# Side-chain recognition between a minibinder and a methyltransferase

The target is demethylrebeccamycin-D-glucose O-methyltransferase from Eubacteriales.

Target sequence: MNKFFQNTCKPQGAVGKLMVTMMNKGHAGLAGWGLSHLALRDGMDILDIGCGGGANLAAMLLAAPQINAVGMDYSSVSVEKSRQTNNAAVRAGRCRIIQGDASALPFEGNSFDLITAFETVYFWPELDSCFRQVCHTLRTGGIFLICNEESDPENDRWSKLIQGMTIYSGEDLKDRLEKAGFADVSYEYEEKRHWLCITAKKA

Starting minibinder sequence: MKKKETDELEKIMEEFLDEIMDILEIIKKELNKIAEESGDPEVEYDIRKAQMDLKYFYRGVEEELEEILEKLK

Every structure and every effect on binding described here comes from computation, not experiment.

## 1. Positions 25, 42 and 62

The starting binder, the first parent sequence, receives E to F at position 25, E to W at 42 and E to Q at 62. The original glutamates respectively touch target L161, hydrogen-bond to S76 and graze R193. The candidate's affinity is estimated to be close to the parent's, so the parent stays. F25 adds contact with target K160, W42 trades hydrogen bonds for packing on Y74, and Q62 meets R193. Gains and losses may cancel.

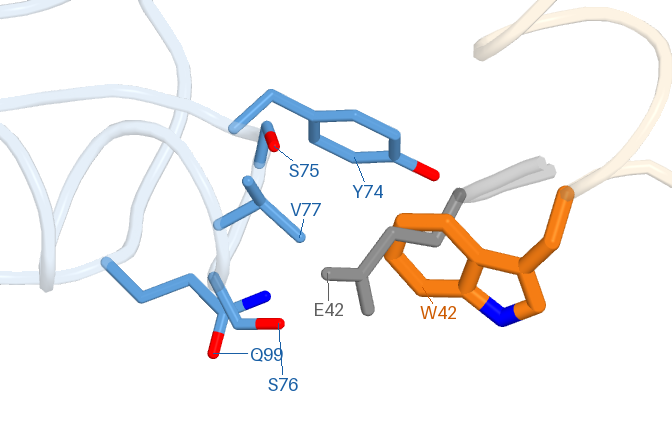
E to W at position 42 (old side chain gray, new orange) near target Y74, S75 and S76 (blue). Only one of the repeated predictions is pictured each time, with dashes for its possible hydrogen bonds; the description keeps to bonds found in a majority of the models.

## 2. Positions 45, 66 and 70

Y to L at position 45 accompanies E to D at 66 and 70. Binder Y45 contacts target D73, Y74 and S75, E66 pairs with R193, and E70 has no steady partner. According to the prediction, the binder holds the target no better or worse. L45 retains only target Y74, while D66 pairs with both K192 and R193, possibly compensating.

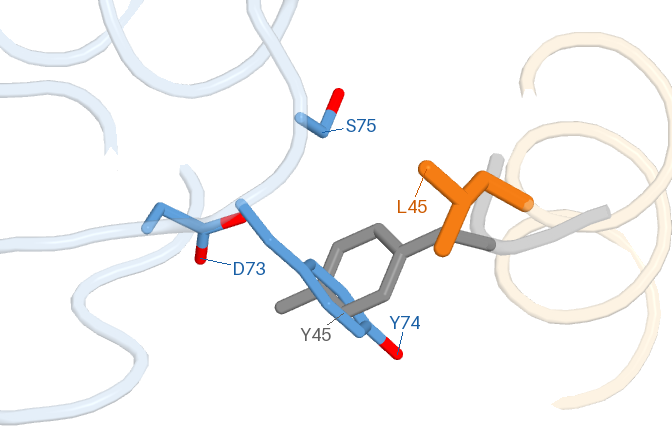
Y to L at position 45, beside target D73, Y74 and S75.

## 3. Positions 28, 58 and 60

The mutations are K to D at position 28, Y to W at 58 and G to Q at 60. Binder K28 contacts target K160 and L161, Y58 engages R157 and W158, and G60 skims the surface. The candidate is expected to bind less tightly. Q60 reaches target M22, but D28 loses a backbone hydrogen bond and W58 makes no steady contact. Either loss could be responsible.

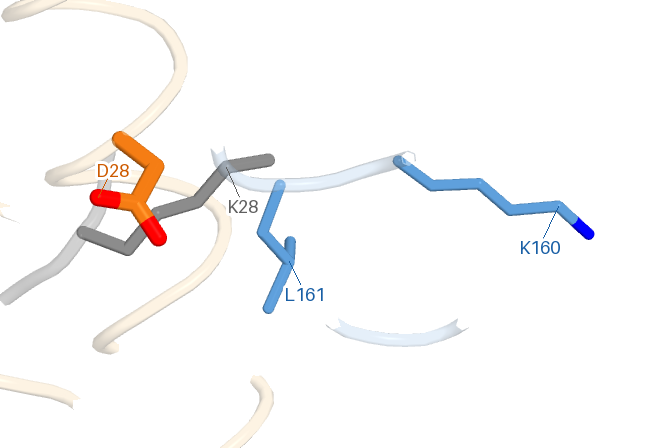
K to D at position 28, with target K160 and L161.

## 4. Position 60

G to W at position 60 enlarges a residue that only brushes target M22, K25 and G26. With this mutation, the complex is predicted to be about as stable as before. The indole packs against all three, a gain perhaps offset by hydrogen bonds lost from binder Q51 and Y58.

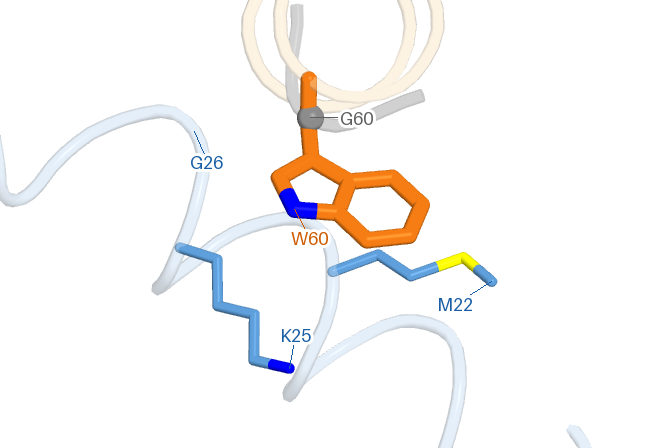
G to W at position 60, near target M22, K25 and G26.

## 5. Position 64

E to F at position 64 replaces a salt-bridge partner of target K25. Estimated affinity stays near the parent's. The ring still packs against that lysine, suggesting that the charge pair is dispensable.

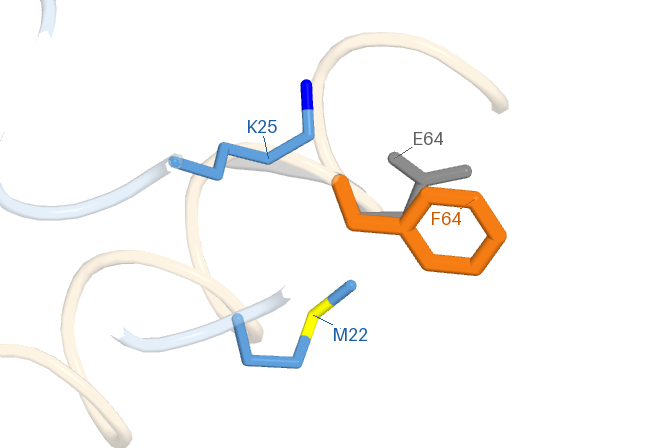
E to F at position 64, beside target M22 and K25.

## 6. Positions 42, 43 and 59

This candidate combines E to A at position 42, V to A at 43 and R to E at 59. Binder E42 hydrogen-bonds to target S76, V43 grazes N2, and R59 pairs with E149. The predicted hold is essentially unchanged. Neither alanine makes steady contact, and E59 faces the like charges of target E149 and E150. The contacts do not explain this tolerance.

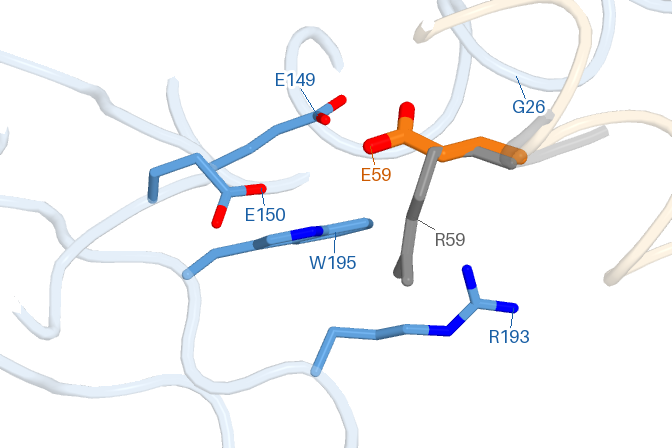
R to E at position 59, near target E149, E150 and R193.

## 7. Position 28

K to F at position 28 replaces the lysine that touches target L161 and hydrogen-bonds to the K160 backbone. The candidate is expected to bind far more tightly and becomes the parent sequence. F28 packs against target W158, L161 and I162, while binder N32 gains a hydrogen bond to the L161 backbone. A phenyl ring probably covers this hydrophobic patch better than a flexible, charged chain.

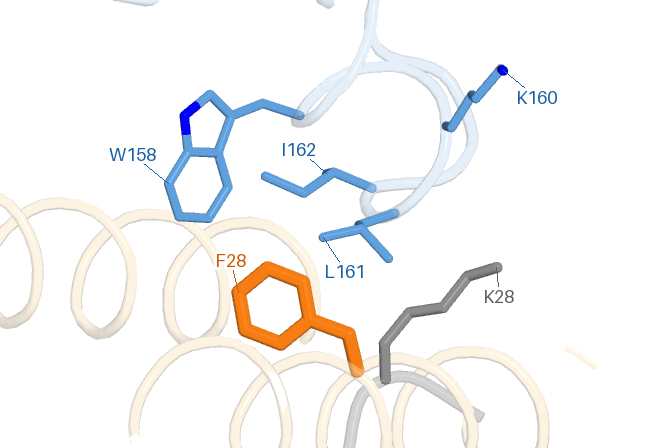
K to F at position 28, with target W158, L161 and I162.

## 8. Positions 31, 59 and 63

L to M at position 31 joins R to S at 59 and E to I at 63. Binder L31 touches target F5, R59 pairs with E149 and E150, and E63 with R193. The modelled complex remains about as stable. M31 loses steady contact, S59 hydrogen-bonds to target E149, and I63 lies against K25, R193 and W195, perhaps balancing the lost salt bridges.

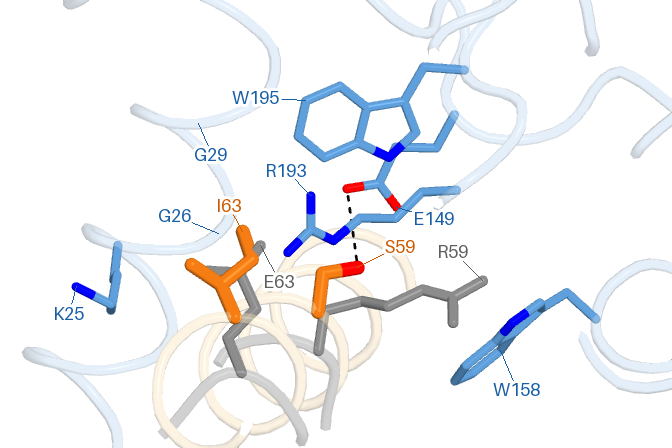
E to I at position 63 and R to S at 59, near target K25, E149, R193 and W195.

## 9. Position 55

K to Y at position 55 changes a residue that pairs with target E149 and E150 and rests on W158. Affinity is estimated to be far lower than the parent's. Tyrosine touches all three and hydrogen-bonds to E150, but a neutral hydroxyl apparently cannot replace a positive charge beside these carboxylates.

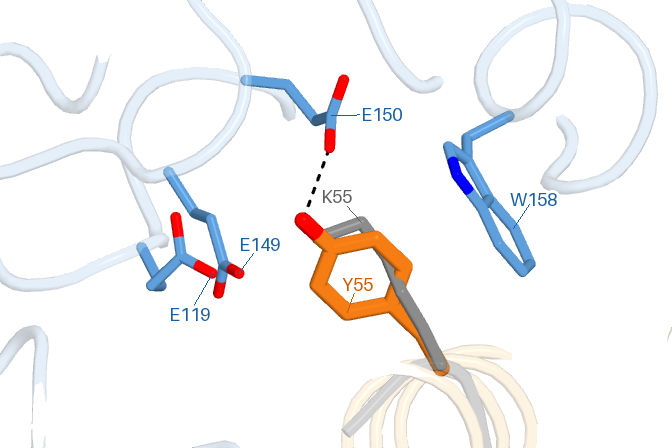
K to Y at position 55, with target E149, E150 and W158.

## 10. Position 63

E to I at position 63, now alone, replaces the glutamate that touches target K25 and pairs with R193. The prediction has the binder holding on about equally well. Isoleucine packs against both, so their aliphatic stems may serve in place of the salt bridge.

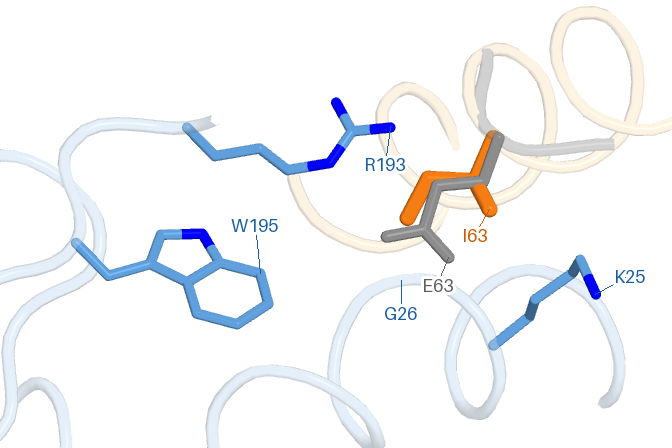
E to I at position 63, beside target K25 and R193.

## 11. Positions 21, 44 and 63

M to F at position 21 comes with E to R at 44 and E to I at 63. Binder M21 touches target R157 and W158, E44 has no steady partner, and E63 contacts K25 and R193. Tighter binding is predicted, and all three mutations enter the parent sequence. F21 additionally reaches target L161, R44 stays free, and I63 packs as it does alone. Wider hydrophobic coverage is a plausible cause, but F21 is never tested separately.

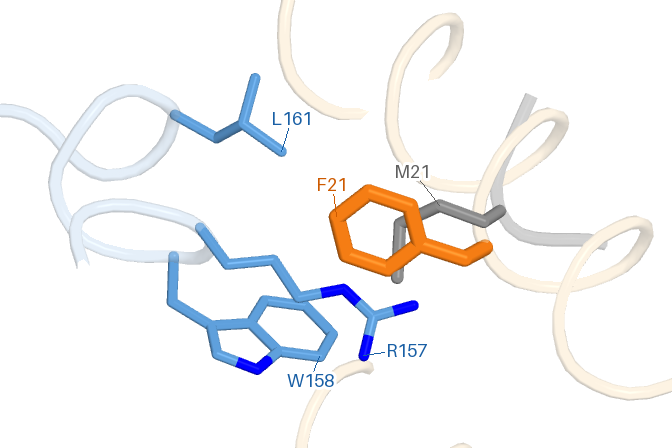
M to F at position 21, with target R157, W158 and L161.

## 12. Position 70

E to D at position 70 shortens a side chain without steady target contact. The resulting complex is computed to be about as stable as before. D70 merely grazes target K192, probably too lightly to matter.

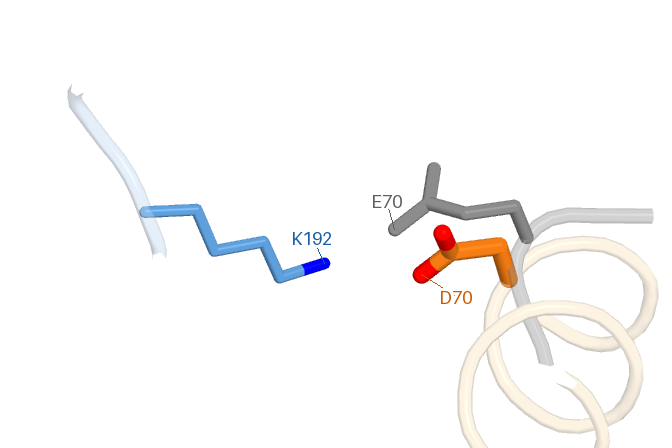
E to D at position 70, near target K192.

## 13. Positions 45, 52 and 61

The candidate carries Y to K at position 45, M to Y at 52 and V to W at 61. Binder Y45 contacts target D73 through S75, M52 touches E119, Y122 and F123, and V61 meets M22. Estimated affinity falls below the parent's. Y52 adds a hydrogen bond to target E119 and W61 reaches L18, but K45 keeps only Y74. Binder E42 and D46 also lose hydrogen bonds, and these losses may outweigh the gains.

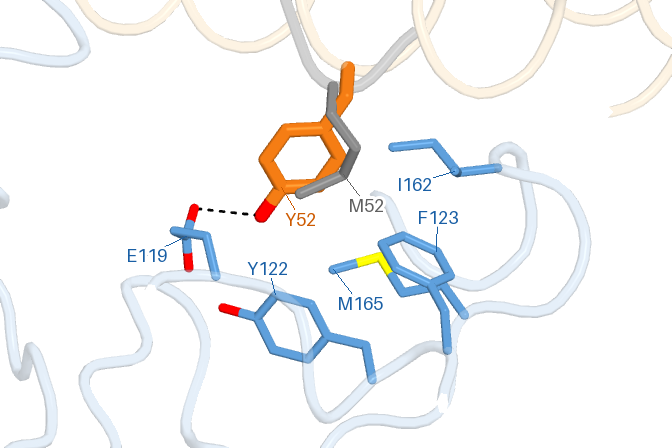
M to Y at position 52, among target E119, Y122, F123, I162 and M165.

## 14. Position 28

F to W at position 28 enlarges the ring lying on target W158, L161 and I162. According to the prediction, the binder becomes worse at holding the target. W28 loses I162, and packing shifts along the binder's second helix, suggesting that the indole fits this patch less well.

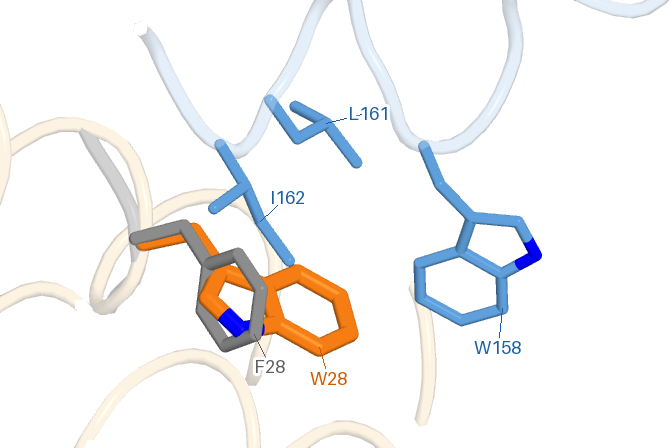
F to W at position 28, beside target W158, L161 and I162.

## 15. Positions 21, 32 and 55

F to Y at position 21 accompanies N to Y at 32 and K to F at 55. Binder F21 touches target R157, W158 and L161, N32 hydrogen-bonds to the L161 backbone, and K55 pairs with E149 and E150. Binding is expected to be less tight. Y21 gains a hydrogen bond to the target R157 backbone, while Y32 and F55 exchange polar bonds for packing. The missing charge is a likely contributor, though not isolated here.

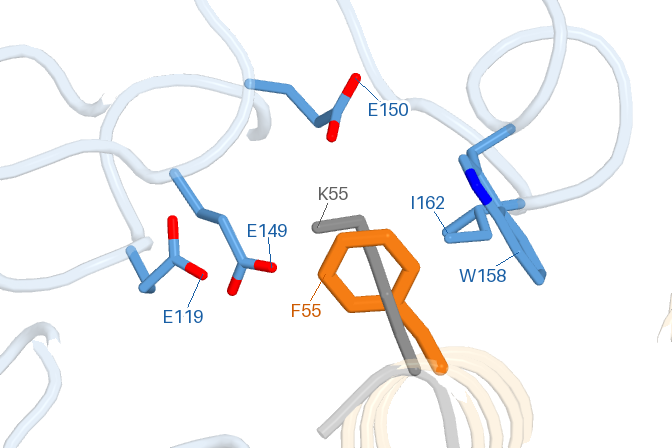
K to F at position 55, near target E149, E150, W158 and I162.

## 16. Position 55

K to L at position 55 replaces the same lysine, which contacts target E149, E150 and W158. If the binder acquires it, the complex is predicted to be less stable. Leucine keeps only W158, again pointing to the value of the salt bridges.

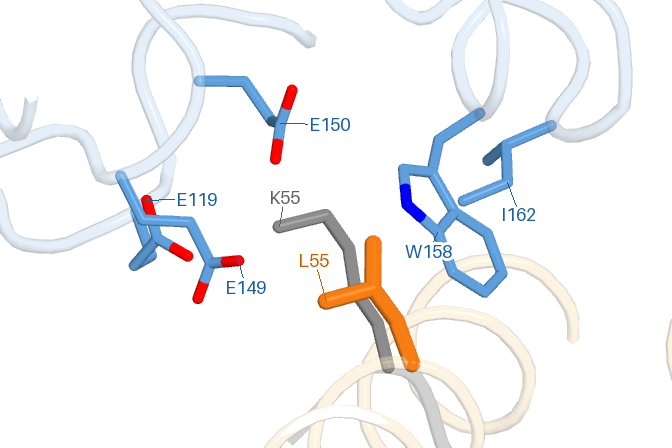
K to L at position 55, with target E149, E150 and W158.

## What the target asks of a binder

The best design is candidate 11, predicted to bind far more tightly than the start. It carries M to F at position 21, K to F at 28, E to R at 44 and E to I at 63.

Final sequence: MKKKETDELEKIMEEFLDEIFDILEIIFKELNKIAEESGDPEVRYDIRKAQMDLKYFYRGVEIELEEILEKLK

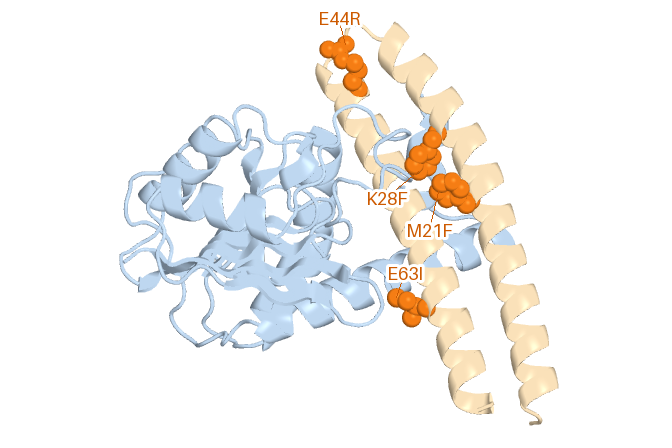
The final complex, with the target pale blue, the binder pale orange and side chains that differ from the start as orange spheres.

The predictions most clearly favor phenylalanine at binder position 28, against target W158, L161 and I162, and lysine at 55, beside target E149 and E150. Phenylalanine at 21 may extend the hydrophobic contact. Binder Y45, M52 and Y58 are reasonable to retain, although they change only alongside other mutations, and one candidate tolerates leucine at 45. Binder Y56 and F57 pack around target M23 but remain untested.

Positions 42, 59, 60, 63, 64, 66 and 70 accept substitutions with little predicted effect, so an added contact or salt bridge does not automatically help. The predictions argue against enlarging the ring at 28 to tryptophan, and against exchanging the charge at 55 for a neutral side chain, whether aromatic or aliphatic.